Mutating a nanobody against an archaeal RelE/StbE toxin

The starting design was a 126-residue nanobody set against the helical face of an archaeal type II toxin-antitoxin mRNA interferase of the RelE/StbE family. Every structure and binding outcome described here was computed, not measured.

Target sequence: MSYTARLSKSFIKSVKVFPKDVKERIAESVKEILSNPYSGVQLVGGLKGFWKKRIGKYRIVYEIDEDNKLVLFLDVGLRSKIYSRMKR

Starting nanobody: QVQLVESGGGSVQAGGSLRLSCAASGNTESIQFMGWFRQAPGKEREGVAALWILFGEAYYADSVKGRFTVSLDNAKNTVYLQMNSLKPEDTALYYCAAGDDVLNLGSLEPSSYGYWGQGTQVTVSA

A model of the two together, with the target as the first chain:
Amino acid sequence: MSYTARLSKSFIKSVKVFPKDVKERIAESVKEILSNPYSGVQLVGGLKGFWKKRIGKYRIVYEIDEDNKLVLFLDVGLRSKIYSRMKR
Amino acid sequence: QVQLVESGGGSVQAGGSLRLSCAASGNTESIQFMGWFRQAPGKEREGVAALWILFGEAYYADSVKGRFTVSLDNAKNTVYLQMNSLKPEDTALYYCAAGDDVLNLGSLEPSSYGYWGQGTQVTVSA
């Protein structure tokens, strides 16, 4: 695999407030996404074009820039809250 | 804009220990990785250990796993490399490096790092 990561400021801000054990799970999920970004689930509706991956009750939302082999990590948080934060 | 200053190098007998320090100053808020590299005479610079600061996750070259530990003191913006069970093969000039937002995760490749210290010498005698 050869994808690189770009972490948005929102993603970084969200990660900083998690406990260490949750941060470790998020880090593992980021590595899994970089090895195969298309293994996630593509979002629909107003979030069409974005992807997600589940980490228990949390979701990582990201975007794939295939031309640059880049994954843009946009946010991470509870399923119940993350999509409304993204609709801005 | 980011300055890195290494310290703690020196001479030690095989089996001994050393602790390297790397103090970061300047505009450090964007740094996502800090790492340690080494270069022996006539050899290419190689990655030793790295710390992904956001997650607190450490990465090690196979040759040092179990012997070296990287850690961070956030209050001092200082990264440490604890080197135990040192071998003559560990003799090298050790560099601290830092990288910002766009990086290969877990990379021990020098090209992933944009800021470099001047190096501190570690010499391990038989």

Residues are numbered sequentially along each chain, not by an antibody scheme. In the nanobody's CDR2, L54 lay against target I12, V15 and K16, F55 against V15, K23, I26 and A27, and W52 against V30. Binder E57 formed a salt bridge with target K31 but also sat near the like-charged E28. From CDR3, L105 reached target K31 and L34.

Each variant was compared with the reference, the best design up to that point. Mutated positions always belong to the binder, and the residues they contact belong to the target.

The first variant was L103K+G106N, both in CDR3. L103 had grazed T4 and A5 on a target strand, and G106 had no steady contact. The verdict was improved predicted binding, and this variant became the reference. K103 only brushed T4 and N106 stayed off the target, so the contacts do not explain the gain.

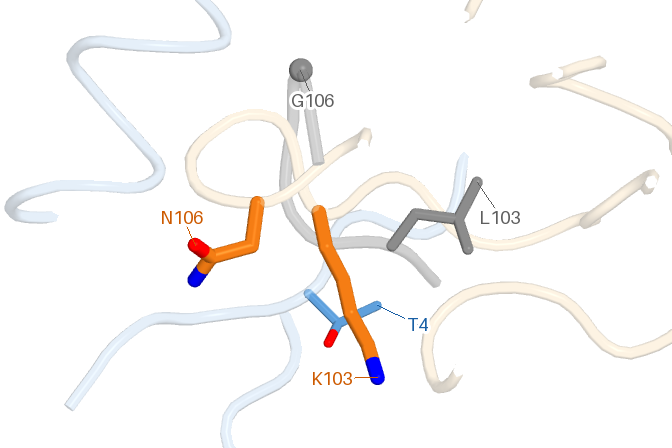
L103K+G106N near target T4, with the old binder laid onto the new pose; in the close-ups, old side chains are gray, new ones orange and target residues blue. Here and below, any dashes link polar atoms that lie close in one sampled model; the text goes by what most predictions agree on, which may be fewer bonds.

L105M changed a CDR3 leucine that, in the new reference, no longer touched the target steadily. The bottom line was that predicted binding was unaffected, and the reference stayed. M105 did lie against K31 and L34, which suits a flexible nonpolar chain, but this contact apparently added little by itself.

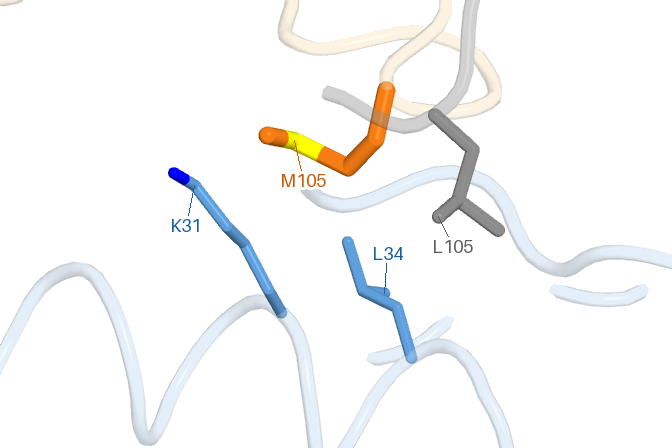
L105M with target K31 and L34, the old binder laid onto the new pose.

F55I+V102R altered two loops. F55 covered V15, K23, I26 and A27, while V102 in CDR3 rested on A5 and shared a backbone hydrogen bond with it. The variant's predicted binding fell far below that of the reference. No reliable complex emerged. Isoleucine may have filled the helical patch poorly, or the long, charged arginine may have disturbed the strand pairing.

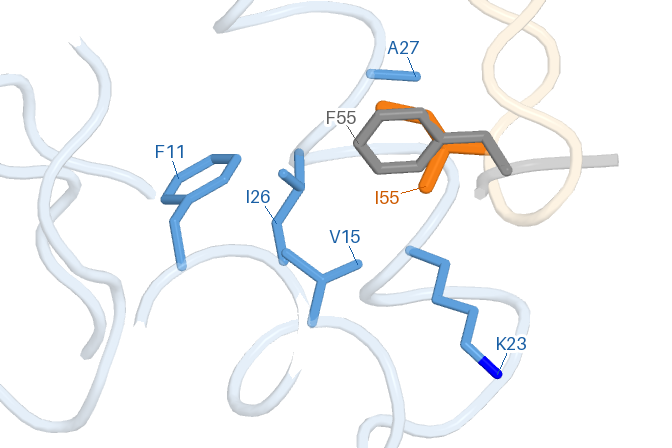
F55I with target F11, V15, K23, I26 and A27.

F55E+Y59Q replaced the same phenylalanine along with a CDR2 tyrosine that lightly touched K31. The verdict was sharply reduced predicted binding. The nanobody could not be placed with confidence. Burying a carboxylate against V15, I26 and A27 would be costly, making F55E the likelier cause, although the mutations were not separated.

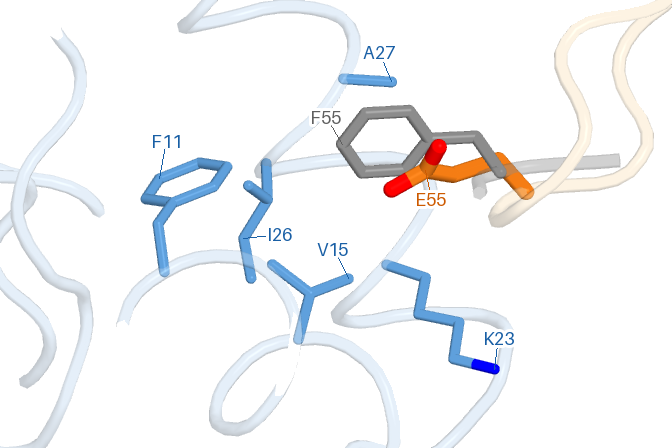
F55E with target F11, V15, K23, I26 and A27, the variant laid onto the earlier design's pose.

F55Y added just a hydroxyl to the ring lying between the target helices. The bottom line was much poorer predicted binding, with no dependable pose. This single mutation showed that an aromatic ring was not enough. The site probably lacked room or a hydrogen-bond partner for the hydroxyl, and all the replacements so far were consistent with a snug, nonpolar fit for phenylalanine.

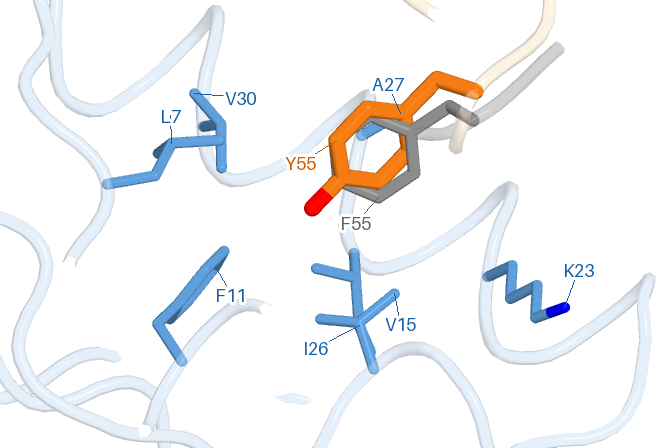
F55Y among target L7, F11, V15, K23, I26, A27 and V30.

In Y59N+V102A+N104Q, the old residues were Y59 at the edge of K31, V102 paired with A5, and CDR3 N104, which skimmed K31 and L34. The variant underperformed the reference in predicted binding. A102 kept both the backbone bond and the contact with A5, but N59 and Q104 had no steady partners. W52 also lost a contact with K31, and E57 moved away from E28. Thinner coverage around K31 may have been responsible, though no one mutation could be blamed.

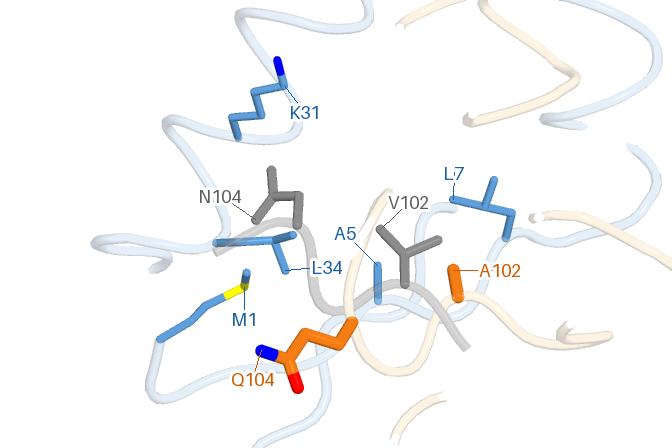
V102A and N104Q with target M1, A5, L7, K31 and L34.

Q32I changed a CDR1 glutamine that lay against L7 on the target strand. The verdict was reduced predicted binding. I32 hardly reached L7, and the salt bridge from binder D101 to target R6 disappeared. Although isoleucine might seem a natural partner for leucine, its shorter, branched chain probably fitted less well and shifted the neighboring CDR3.

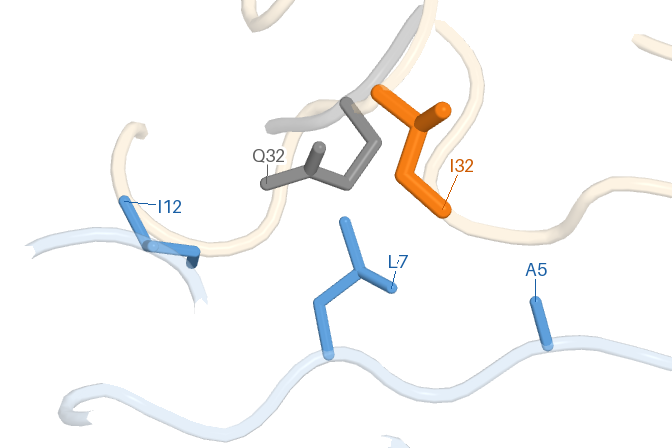
Q32I with target A5, L7 and I12.

E57K+K103Q reversed the charge of E57, which bridged to K31 near E28, and neutralized K103, which brushed T4. The bottom line was poorer predicted binding. K57 formed a salt bridge with E28 but now sat near the positive K31, while Q103 made only glancing contact with S2, Y3 and T4. The reversal thus traded one repulsion for another, and the loss could have come from either mutation.

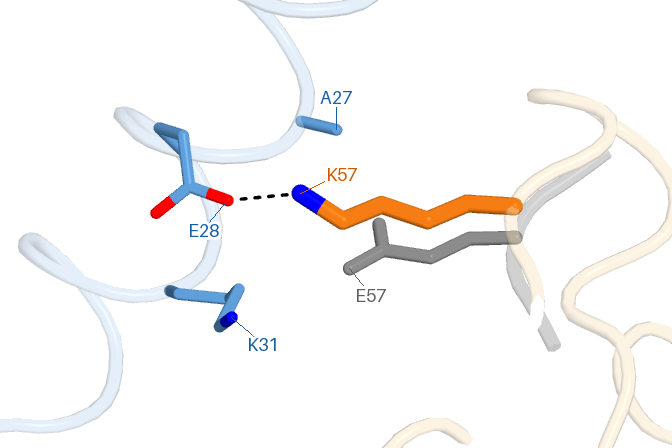
E57K with target A27, E28 and K31.

L54N replaced the CDR2 leucine nestled against I12, V15 and K16. The variant's modelled binding lagged far behind the reference, and no credible pose remained. Asparagine is close to leucine in size but polar, so the result suggested that this part of the helix needed a hydrophobic partner.

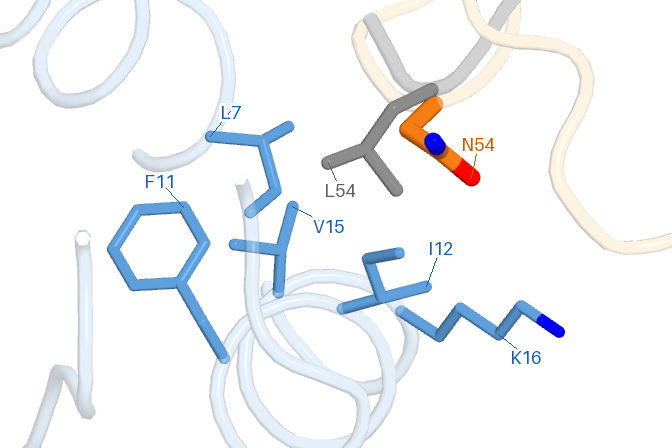
L54N with target L7, F11, I12, V15 and K16.

Q32K+D101T changed the glutamine on L7 and the CDR3 aspartate that touched T4 and bridged to R6. The verdict was a large drop in predicted binding. The complex could not be modelled confidently. Adding a positive charge and removing a negative one near R6 may have been unfavorable, but the separate effects were unknown.

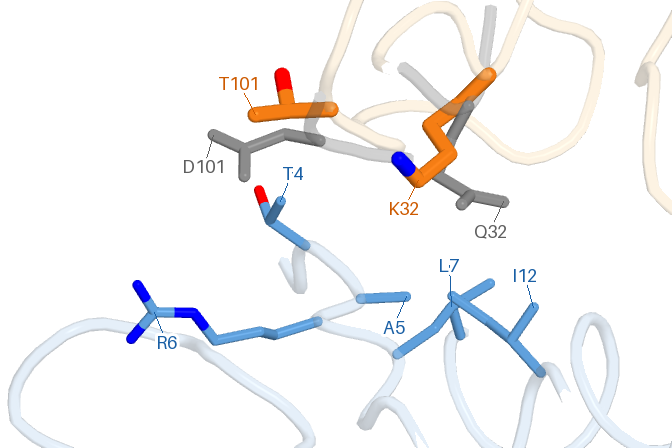
D101T and Q32K with target T4, A5, R6, L7 and I12.

D100E+V102I+L105M made conservative changes in CDR3, where V102 paired with A5 and neither D100 nor L105 had a steady partner. The bottom line was improved predicted binding, and all three mutations were carried forward in a new reference. I102 kept the interactions with A5 and extended to L7, M105 lay against K31 and L34, and W52 gained contact with A27. E100 stayed off the target. Since L105M alone had been neutral, fuller packing by I102 was a plausible contributor, but it was not tested alone.

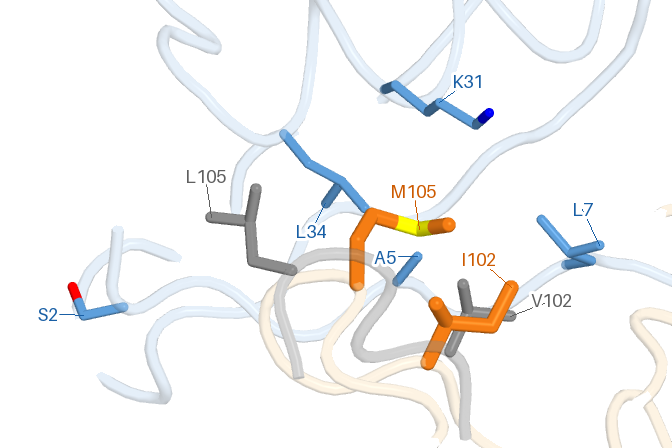
V102I and L105M with target S2, A5, L7, K31 and L34.

D101E+I102E placed glutamates where D101 had engaged T4 and R6 and I102 had engaged A5 and L7. The variant fell far short of the reference in predicted binding. E101 merely grazed A5 and R6, and E102 grazed T4 and A5. The salt bridge and backbone bond were gone, as was the W52 contact with A27. A charge in the nonpolar spot beside L7 may have loosened the loop from the strand.

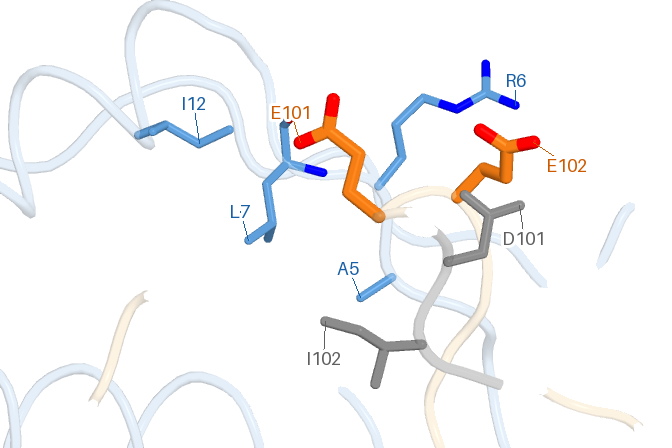
I102E and D101E with target A5, R6, L7 and I12, the old binder laid onto the new pose.

W52Y+D101T changed the tryptophan that now spanned A27, V30 and K31, together with the aspartate bridging to R6. The verdict was greatly reduced predicted binding, without a trustworthy pose. Tyrosine's smaller ring may have covered the helix less well, but D101T had appeared in an earlier large loss and could also have been responsible.

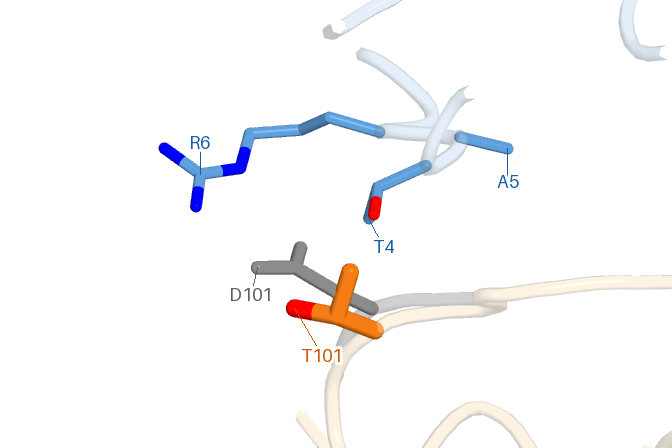
D101T with target T4, A5 and R6.

Q32E+D101P+N104R involved Q32 on L7, D101 on T4 and R6, and N104, which in this reference lay against S2 and made a backbone hydrogen bond with Y3. The bottom line was far poorer predicted binding. No convincing complex was found. Proline restricts the backbone and could have distorted the segment pairing with the strand, though the new charges were also possible causes.

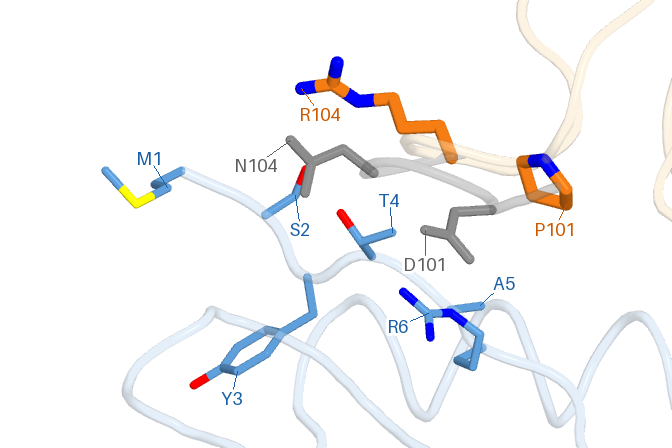
D101P and N104R with target residues M1 to R6.

L54F+F55Y+K103R enlarged both CDR2 residues on the helical patch around V15, as well as the lysine brushing Y3 and T4. The variant's expected binding was far weaker than that of the reference, and its placement was uncertain. F55Y alone had produced such a loss before, so little could be inferred about the other mutations.

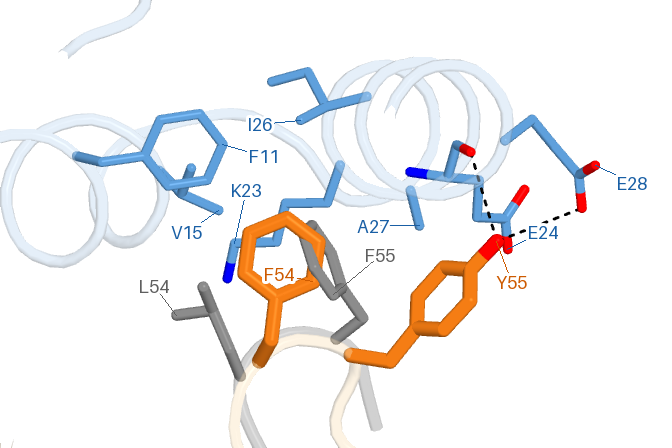
L54F and F55Y with target F11, V15, K23, E24, I26, A27 and E28.

D101L+N104D changed the aspartate contacting T4 and R6 and the asparagine contacting S2 and Y3. The verdict was essentially unchanged predicted binding, and the reference was kept. L101 lay against T4 and R6 without a salt bridge, while D104 preserved the S2 contact and the backbone bond to Y3. The salt bridge was therefore dispensable in this combination. Leucine may have compensated by packing along the arginine's nonpolar stem, or D104 may have made up the difference.

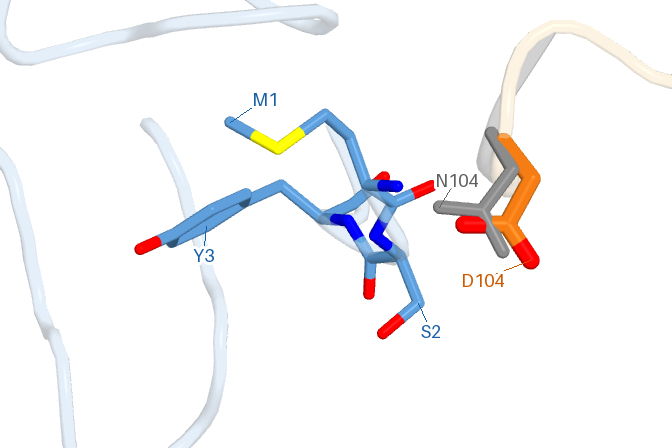
N104D with target M1, S2 and Y3.

L54K+I102T+K103R altered L54 on I12, V15 and K16, I102 on A5 and L7, and K103 beside Y3 and T4. The bottom line was a steep fall in predicted binding. No reliable pose was obtained. Lysine would bring a charge onto a hydrophobic patch next to K16, and threonine would weaken nonpolar contact with the strand. The result agreed with L54N but did not isolate either effect.

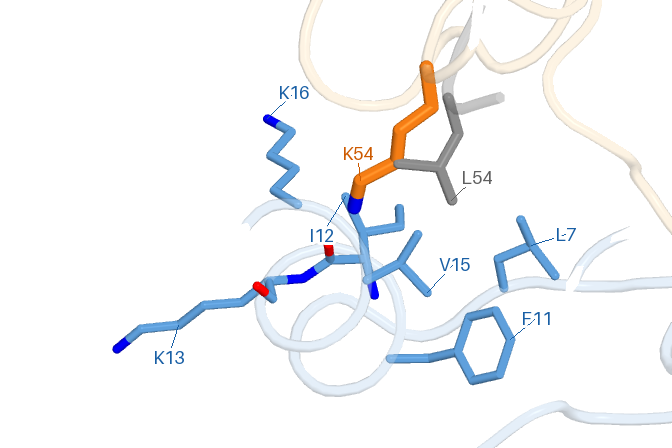
L54K with target L7, F11, I12, K13, V15 and K16, the variant laid onto the earlier design's pose.

F33V shrank a CDR1 residue that had no steady contact with the target. The variant outperformed the reference in predicted binding and replaced it. V33 made no steady contact either. Elsewhere, F55 gained F11 and lost K23, W52 lost A27, and I102 lost its packing against A5 while keeping the backbone bond. The smaller side chain may have let the loops settle differently, but the contacts do not clearly account for the gain.

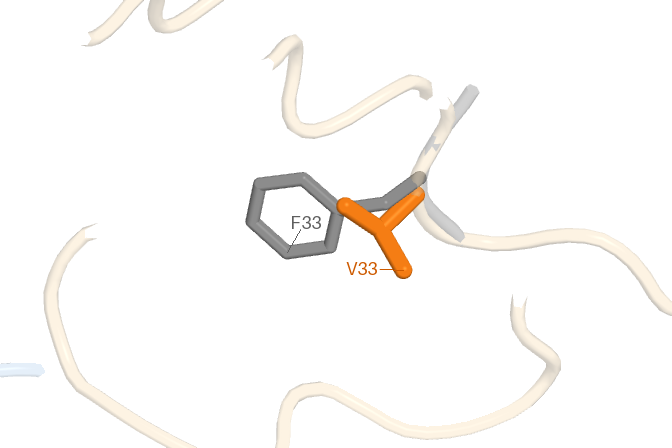
F33V, with no target residue close enough to be drawn.

This variant was the best overall, carrying F33V, D100E, V102I, L103K, L105M and G106N. Its predicted binding was far better than that of the starting design, although its interface was modelled with only moderate confidence.

Final nanobody: QVQLVESGGGSVQAGGSLRLSCAASGNTESIQVMGWFRQAPGKEREGVAALWILFGEAYYADSVKGRFTVSLDNAKNTVYLQMNSLKPEDTALYYCAAGEDIKNMNSLEPSSYGYWGQGTQVTVSA

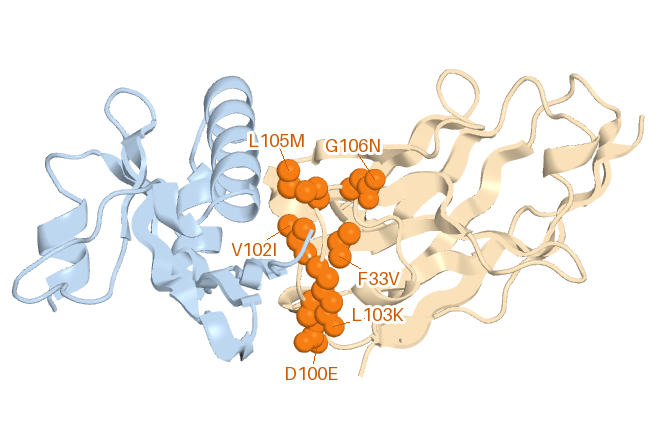
The final complex, with the target pale blue, the binder pale orange and side chains that differ from the start shown as orange spheres.

The predictions favored, above all, a close hydrophobic fit to the target's helices, with binder L54 against F11, I12, V15 and K16, and F55 against F11, V15, I26 and A27. Every variant that changed either position lost heavily, and the single mutations warned specifically against a polar residue at 54 or an added hydroxyl at 55. Nearby, the final design gathered binder W52, Y59 and M105 around target K31, with Y59 hydrogen-bonded to it and E57 resting on A27, though their individual importance was less certain.

Along the target strand, the predictions favored a backbone hydrogen bond from binder position 102 to A5, with a branched nonpolar side chain there; variants with charged or polar replacements all fared badly. Glutamine suited position 32, beside target L7 and I12. Position 101 needed to lie against T4 and R6, as aspartate did, or leucine when accompanied by N104D, whereas combinations with threonine, proline or glutamate were disfavored. Behind these contacts, the predictions preferred valine to phenylalanine at position 33, even though neither steadily touched the target.